# Fitting an antibody to a strand edge and a helix

The site on this tRNA methyltransferase from a Nitrospinota bacterium poses a mixed chemical problem. A strand offers backbone hydrogen bonds, an adjoining loop carries acidic charge, and a helix sets greasy side chains beside charged ones. A binder must cover the nonpolar surface while replacing the water it strips from polar groups.

The target sequence: MEPDKTLDLLGEICPMTWVRTKLALEEMKPGEVLEVWLDEGEPSESVPISAQAERIQHVSSRPGEKGGVAVLLQKPKSDLP

The starting antibody Fv: VH: EVQLVQSGAEVKKPGESLKISCKGSGYDIRYDWIGWVRQMPGEGLEWLGIIDPYVSFTKYSPSFQGQVTISVDKSINTAYLHWSSLKASDTAMYFCARHNNLIKTKRKKIGETDPWGQGTLVTVSS VL: EIQMTQSPSTLSASVGDRVTITCRASQSVGYRVAWYQQKPGKAPKLLIYKASNLASGVPSRFSASGSGTEFTLTISGLQPDDFATYYCQQSYGGSWAFGQGTKVEIK

In silico complex, binder last:
């Protein structure tokens, strides 16, 4: 799945990782995919949890090409009038 | 154009208060961190602190903790650096700067820019 | 607090030279390092972001590399416009720190 946007949050700490992720999602269209680069551990674990609590789908987590974890999140598809 | 536009130069006396501004133009400042940087005459760059404008979270350099206040007014897209009581040693050039976390977007290539304000010269003398 | 140690402090060079400036972080900052050029009376100008990415509008003679604790900026084929002061900056963990600066002067 090709992301529509990629954020680099390596070296950032909670809750700022979620704050930045949430702001990026707010500017995205329904169904779009955000890739977020996060440190291993708490950031890469808590961001997907926070996203799912706000109905954002956690698509996958994979090893990041620059370290850490690449987390894919998908904004809900809400194209109904 | 994404820009940070700072308020004009200030000449003040010790003990006076001062608030200088950094206004975002061409983008909403909520989406990126804003940092403040001091440059004393003939010297290098010193970080004062950073603010997340969305939640008003601030982090200060230990060297400047308690000496300045960083704030934001989101309704006018503006960040501030504030002294309650200026000292002669506060004479310096002050910059605001943005850091962007966006690496790429599928729809168009946005060249990475982390604009700096043009600087505000603050002179504090008796 | 993470410290950035930049070297050299001053560098004398001629047009056409290859110059290299280094920064060392006191602890790992991953790749969260930027490089700036500053001329007297002007704001710093971004050259390199995220350790190795050339900023928009910056000539290809500028390049940079590094990760973790060691970072370099290289200018290949120095031009008259390149005589300026250069700074590295780390931005890991929500704090910033600048190197002391490197003044590149005409030999």
């Amino acid at each position: 799945m090709e992301p529509d946007k990629t954020l680099d949050l390596l070296g950032e700490i909670c809750p700022m990782t979620w704050v930045r992720t949430k702001l990026a999602l707010e500017e995205m269209k329904p169904g779009e995919v955000l890739e977020v680069w996060l440190d291993e551990g708490e950031p890469s674990e808590s961001v997907p949890i926070s996203a799912q609590a706000e109905r954002i789908q956690h698509v996958s987590s994979r090893p990041g090409e620059k370290g850490g974890v690449a987390v894919l999140l998908q904004k809900p598809k809400s194209d109904l009038p | 154009e994404v820009q940070l536009v700072q308020s004009g130069a200030e000449v003040k006396k010790p003990g006076e208060s001062l608030k200088i501004s950094c206004k975002g133009s061409g983008y909403d400042i909520r989406y990126d961190w804003i940092g403040w940087v001091r440059q004393m005459p003939g010297e290098g760059l010193e970080w004062l602190g950073i603010i997340d404008p969305y939640v008003s979270f601030t982090k200060y350099s230990p060297s400047f903790q308690g000496q300045v206040t960083i704030s934001v007014d989101k309704s006018i897209n503006t960040a501030y650096l504030h002294w309650s009581s200026l000292k002669a040693s506060d004479t310096a050039m002050y910059f605001c700067a943005r850091h962007n976390n966006l690496i790429k977007t599928k729809r168009k290539k946005i060249g990475e820019t982390d604009p700096w304000g043009q600087g505000t010269l603050v002179t504090v003398s008796s | 607090e993470i410290q950035m140690t930049q070297s050299p402090s001053t560098l004398s060079a001629s047009v056409g030279d290859r110059v290299t400036i280094t920064c060392r972080a006191s602890q790992s900052v991953g790749y969260r390092v930027a490089w700036y050029q500053q001329k007297p009376g002007k704001a710093p100008k971004l050259l390199i972001y995220k350790a190795s990415n050339l900023a928009s509008g910056v000539p290809s003679r500028f390049s940079a590399s590094g990760s973790g604790t060691e970072f370099t900026l290289t200018i290949s084929g120095l031009q008259p416009d390149d005589f300026a002061t250069y700074y590295c900056q780390q931005s890991y963990g929500g704090s910033w720190a600048f190197g002391q600066g490197t003044k590149v002067e005409i030999k």

Structures and binding changes here are computed by a predictive model, with nothing measured in the lab. Numbering runs sequentially along each chain, without an antibody scheme. Binder residues are marked heavy or light, and unmarked ones belong to the target. Each variant is compared with the parent sequence, the best design so far.

## The light chain tyrosines and their surroundings

We begin with heavy D32S + light Y31V + light Y92H. Heavy Asp32 grazes Arg20. Light Tyr31 hydrogen-bonds to Asp8 and lies against Leu10, Trp37 and Lys66, while light Tyr92 covers Gly11 and bonds to Asp39. The predicted verdict is a severely impaired binder. No reliable pose emerges, so the loss of both tyrosines is only a plausible cause.

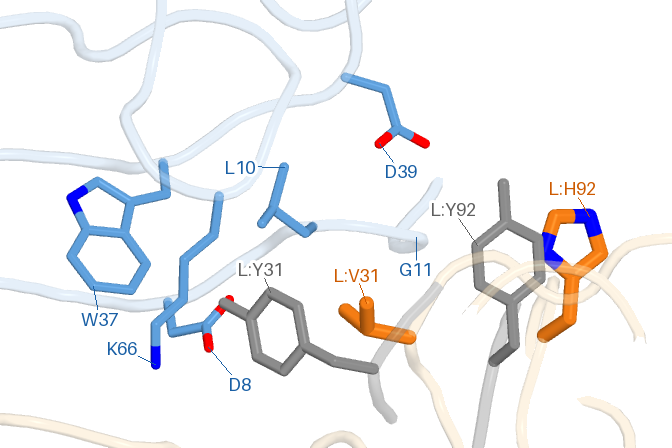
Light Y31V and Y92H near Asp8, Gly11, Trp37 and Asp39, with old side chains gray, new ones orange and target residues blue. Each close-up shows one of several predicted models, with close polar atoms joined by dashes; a bond that most other predictions lack is treated as absent in the text.

Heavy Y31K + heavy L102N + light Y31E replaces light Tyr31 again, along with heavy Tyr31, which rests on Leu23 and Glu27, and heavy Leu102, which touches Lys5. Computed affinity turns out far lower. The binder cannot be placed with confidence, but a glutamate beside Asp8 would probably be repelled.

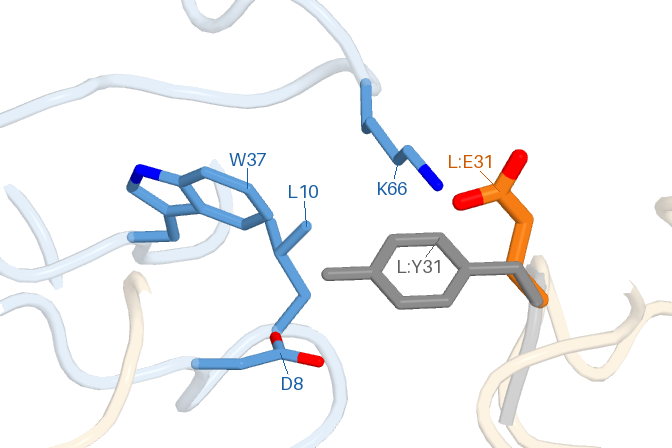
Light Y31E, laid onto the earlier pose, near Asp8, Leu10, Trp37 and Lys66.

Next comes heavy N101K + heavy T105A + light Y92S. Heavy Asn101 pairs its backbone with Asp8 and touches Leu9, heavy Thr105 skims Asp4 and Lys5, and light Tyr92 meets Gly11 and Asp39. Modelled affinity decreases sharply relative to the parent. Without a trustworthy structure, no single swap can be blamed.

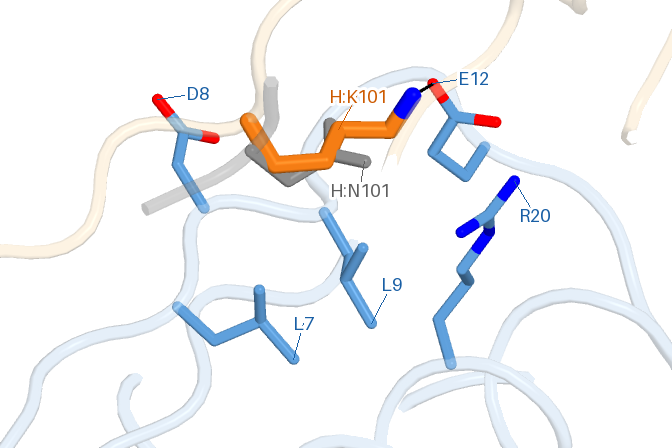
Heavy N101K near Asp8, Leu9, Glu12 and Arg20.

Heavy L102E + light Y92N alters the leucine on Lys5 and the tyrosine on Gly11. The expected strength of binding shrinks greatly, and the pose is again uncertain. Light Tyr92 is missing from three of these variants, which suggests, without proving, that it matters.

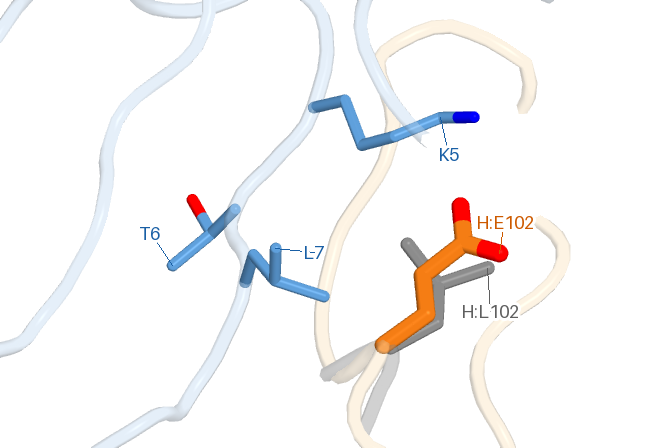
Heavy L102E beside Lys5, Thr6 and Leu7.

## The CDR3 loops along the strand and its adjoining loop

Heavy L102I, alone, changes the shape of the side chain touching Lys5. In silico, it should raise affinity, and it is carried forward. The isoleucine has no steady contact, but the pose shifts, and heavy Asp32 replaces heavy Asp52 as the salt-bridge partner of Arg20. Branching near the backbone may favor an extended loop, although the contacts do not establish this.

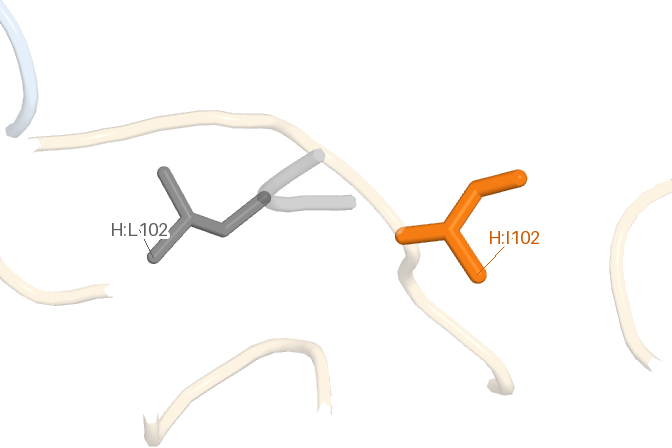
Heavy L102I, with the old binder laid onto the new pose.

Light S91T adds a methyl group to a CDR-L3 serine that brushes Gly11. The computed verdict is an impaired binder. The threonine makes no lasting contact, and the pose moves, returning Arg20 to heavy Asp52. The extra bulk may disturb how the loop sits.

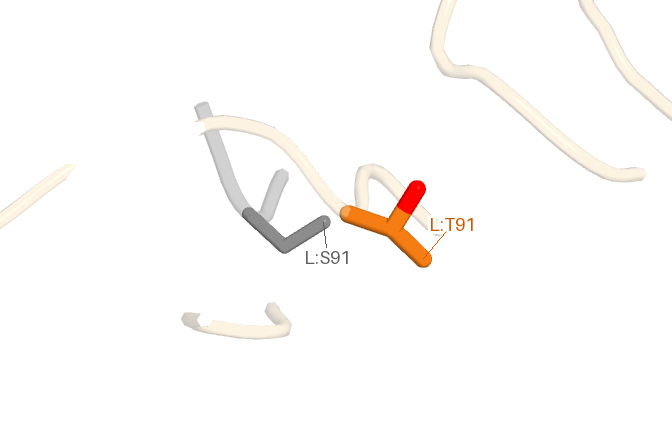
The light S91T swap in close-up.

Heavy N101D puts a charge on a residue that has no stable target contact in this parent. Predicted affinity turns out essentially unchanged, so the parent stays. The aspartate lies near the like-charged Glu12 and gains no evident partner.

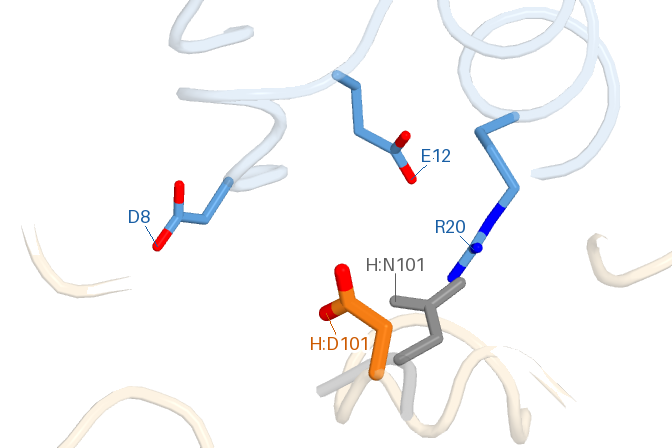
Heavy N101D near Asp8, Glu12 and Arg20.

## The helix face and the loop around Glu12

Heavy R30K + W33Y changes CDR-H1. Heavy Arg30 just reaches Val19, while heavy Trp33 bonds to Glu12 and covers Ile13 and Met16. Modelled affinity increases, making this the parent sequence. In a shifted pose, the lysine touches Leu23 and makes a backbone hydrogen bond to Arg20, and the tyrosine keeps Glu12 and Met16. Heavy Asp52 takes back Arg20 and heavy Tyr54 gains Leu23, so the pair may seat the helix better.

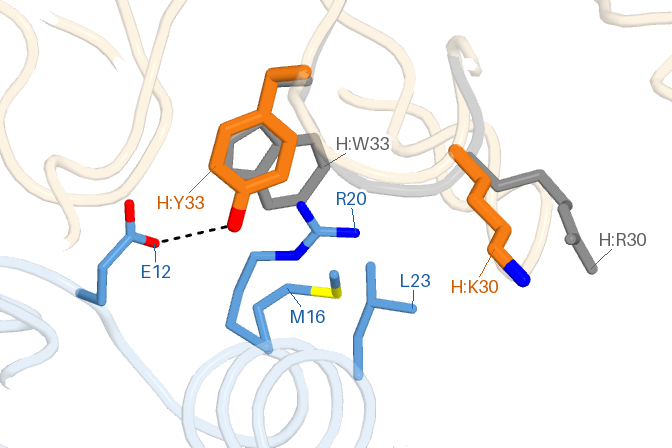
Heavy W33Y and R30K near Glu12, Met16, Arg20 and Leu23, with the old binder laid onto the new pose.

Light Y92F + G94S removes the hydroxyl that bonds to Asp39 and enlarges a glycine at the fringe of Gly11. The predicted strength of binding shrinks. Phenylalanine still covers Gly11 and serine bonds to Glu12, but the Asp39 bond is gone. Either that loss or reduced backbone freedom could be responsible.

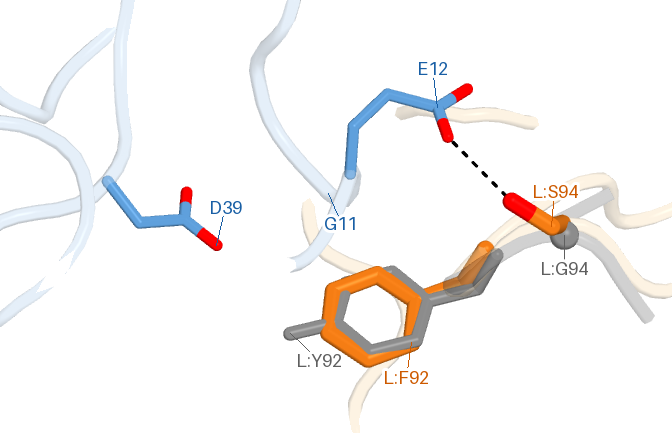
Light Y92F and G94S beside Gly11, Glu12 and Asp39.

In heavy D52W + I102Q + T105W, the original aspartate touches Met16 and pairs with Arg20, while the other two residues only skirt the stretch from Asp4 to Asp8. In silico, the swaps should leave affinity about the same, and they are not kept. Heavy Trp52 spreads over Met16, Val19 and Arg20, and heavy Trp105 reaches Lys5 and Ala24. Added packing may offset the lost salt bridge.

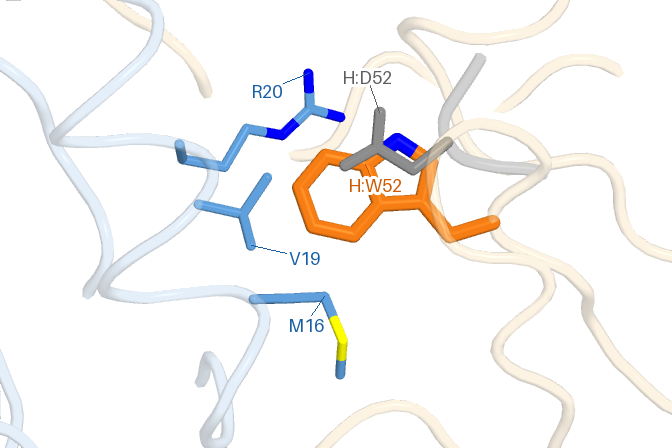
Heavy D52W against Met16, Val19 and Arg20.

## Between Arg20 and the strand

Consider heavy D32S + D52E + N101D. Heavy Asp32 hardly reaches Arg20, heavy Asp52 contacts Arg20 and Met16, and heavy Asn101 now leans on Leu9. The predicted verdict is an improved binder, and all three swaps are kept.

Heavy Glu52 retains its partners and adds Val19, while heavy Ser32 stays peripheral. Heavy Asp101 touches Leu7 and forms another salt bridge to Arg20, and heavy Ile102 pairs its backbone with Asp8. Since heavy N101D alone is neutral in an earlier parent, any benefit from it probably depends on its surroundings.

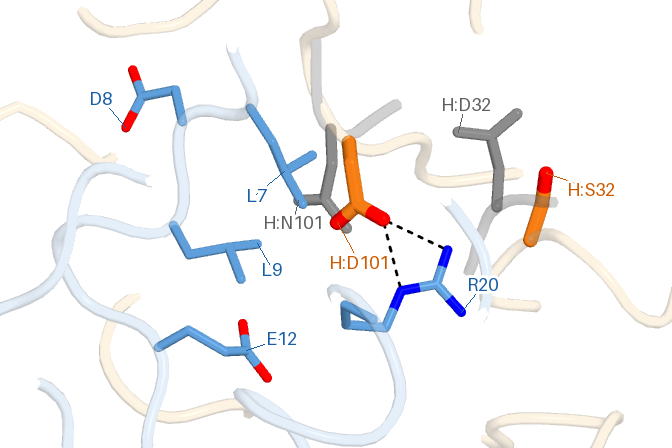
Heavy N101D and D32S near Leu7, Asp8, Glu12 and Arg20.

Heavy V55D + D101N + I102L charges a valine resting on Val19 and reverts the residues bonded to Arg20 and Asp8. Computed affinity turns out lower. Heavy Asn101 turns to Leu9 and Glu12, heavy Leu102 loses the backbone bond, and heavy Asp55 scarcely meets the helix. Any of these losses could contribute.

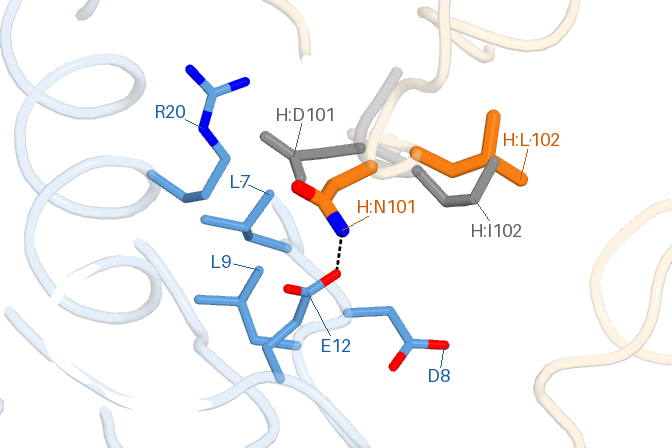
Heavy D101N and I102L near Asp8, Leu9, Glu12 and Arg20.

Now take heavy D101E + heavy K104T + light R32K. Heavy Asp101 holds Arg20, heavy Lys104 pairs its backbone with Thr6, and light Arg32 spans Leu10, Gly11 and Glu12. Modelled affinity decreases relative to the parent. The glutamate makes a backbone bond to Asp8 but leaves Arg20 and approaches Glu12, just as light Lys32 abandons Glu12 for Asp8. Threonine keeps the Thr6 bond, so poorer charge pairing seems the likelier cause.

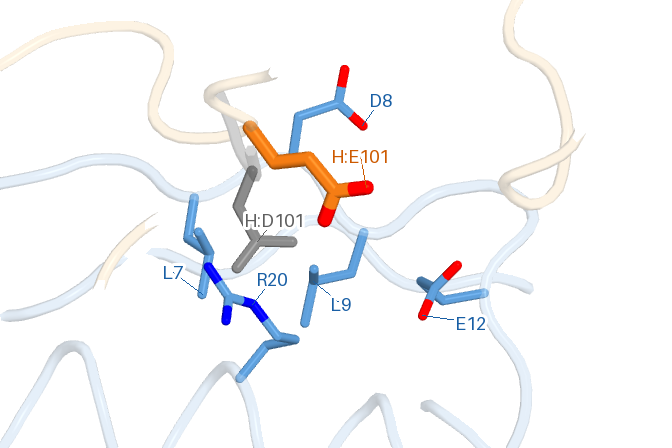
Heavy D101E near Asp8, Leu9, Glu12 and Arg20.

## The helix rim and the surface by Thr6

Heavy Y31F + V55R changes the tyrosine on Leu23 and the valine on Val19. The expected strength of binding persists, and the parent stands. Phenylalanine keeps Leu23 and the backbone bond to Arg20, and arginine still lies on Val19. Apparently the hydroxyl is dispensable here, and arginine's hydrocarbon stem can stand in for valine.

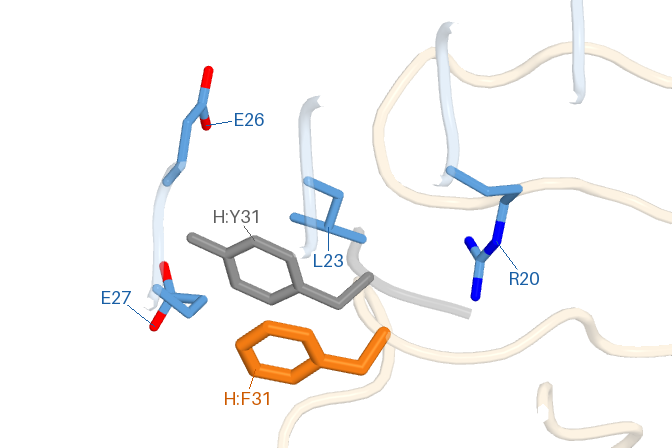
Heavy Y31F beside Arg20, Leu23, Glu26 and Glu27.

Heavy K104S shortens the residue paired with Thr6. In silico, it should not appreciably alter affinity, and it is not adopted. Serine makes the same backbone bond, suggesting that the lysine side chain contributes little.

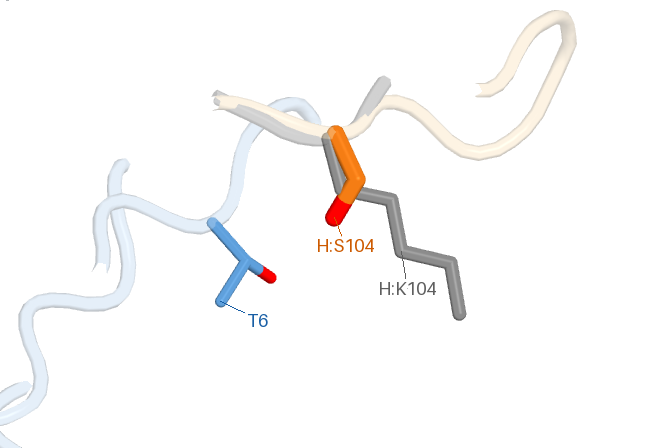
Heavy K104S beside Thr6.

Heavy H99E + K104F + K108G changes that Thr6 partner and two CDR-H3 residues with no persistent target contact. The computed verdict is an improved binder, which becomes the parent. Heavy Phe104 keeps the backbone bond and lays its ring against Thr6 and Trp37. That packing is an attractive explanation, although the other swaps, still out of steady contact, might help by making the loop less positive.

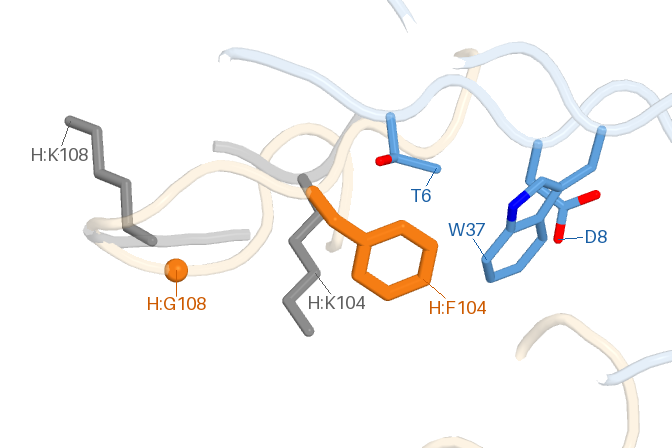
Heavy K104F and K108G, shown with Thr6, Asp8 and Trp37.

Heavy Y54W + heavy F104L + light Y92F exchanges three aromatics. Heavy Tyr54 touches Leu23 and bonds to Glu26, heavy Phe104 covers Thr6 and Trp37, and light Tyr92 sits on Gly11. Predicted affinity turns out lower. Tryptophan contacts Val19, Lys22 and Leu23 but loses the Glu26 bond, while the other two keep their partners. The missing bond may matter, but the contacts do not settle the cause.

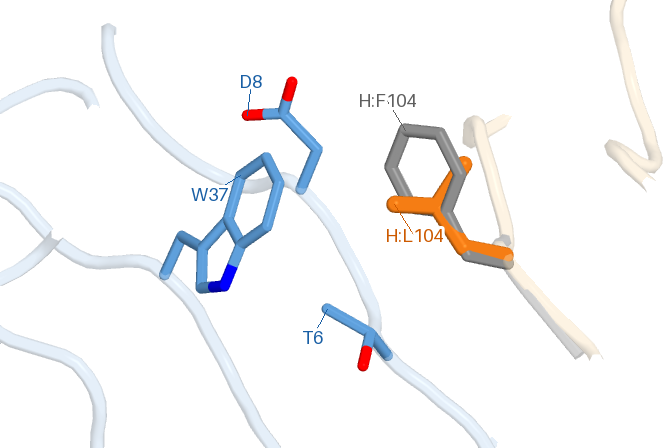
Heavy F104L near Thr6, Asp8 and Trp37.

## The interface as a whole

The best design is the variant that introduces heavy H99E + K104F + K108G. It also inherits heavy R30K + D32S + W33Y + D52E + N101D + L102I, keeps the original light chain, and is predicted to bind far better than the start, with a confidently modelled interface.

Its sequence: VH: EVQLVQSGAEVKKPGESLKISCKGSGYDIKYSYIGWVRQMPGEGLEWLGIIEPYVSFTKYSPSFQGQVTISVDKSINTAYLHWSSLKASDTAMYFCARENDIIFTKRGKIGETDPWGQGTLVTVSS VL: EIQMTQSPSTLSASVGDRVTITCRASQSVGYRVAWYQQKPGKAPKLLIYKASNLASGVPSRFSASGSGTEFTLTISGLQPDDFATYYCQQSYGGSWAFGQGTKVEIK

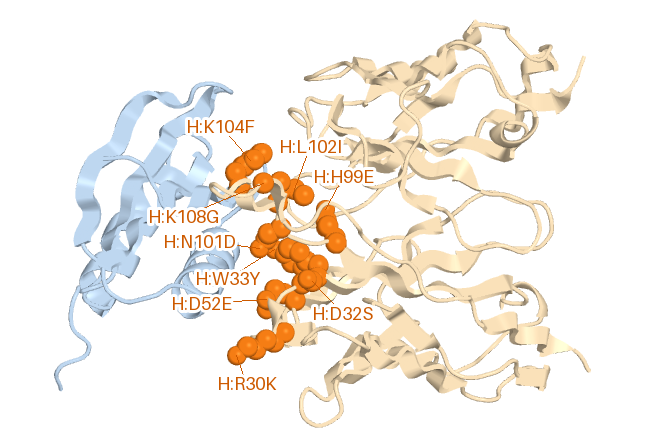
The whole final complex, with the target pale blue, the binder pale orange and side chains that differ from the start as orange spheres.

Along the strand, the predictions favor backbone pairing from heavy Ile102 to Asp8 and from heavy Phe104 to Thr6. Isoleucine is preferred to leucine at the first position, the only gain traced to a single swap. At the second, an aromatic ring reaching Trp37 appears useful.

On the helix, they favor acids around Arg20, with glutamate at heavy 52 and the shorter aspartate at heavy 101. Rings at heavy 31 and 54 cover Leu23, and heavy Tyr54 also bonds to Glu26. Heavy Val55 and heavy Phe57 supply nonpolar surface for Val19 and Met16.

Around the acidic loop, they favor heavy Tyr33 and light Arg32 as partners for Glu12, light Tyr31 and light Lys50 for Asp8, and light Tyr92 over Gly11. Every variant replacing either light chain tyrosine is predicted to bind more weakly, though always alongside other swaps. The predictions therefore argue against giving up those tyrosines, enlarging light Ser91 to threonine, or bringing an acid toward Glu12 while removing its positive partner.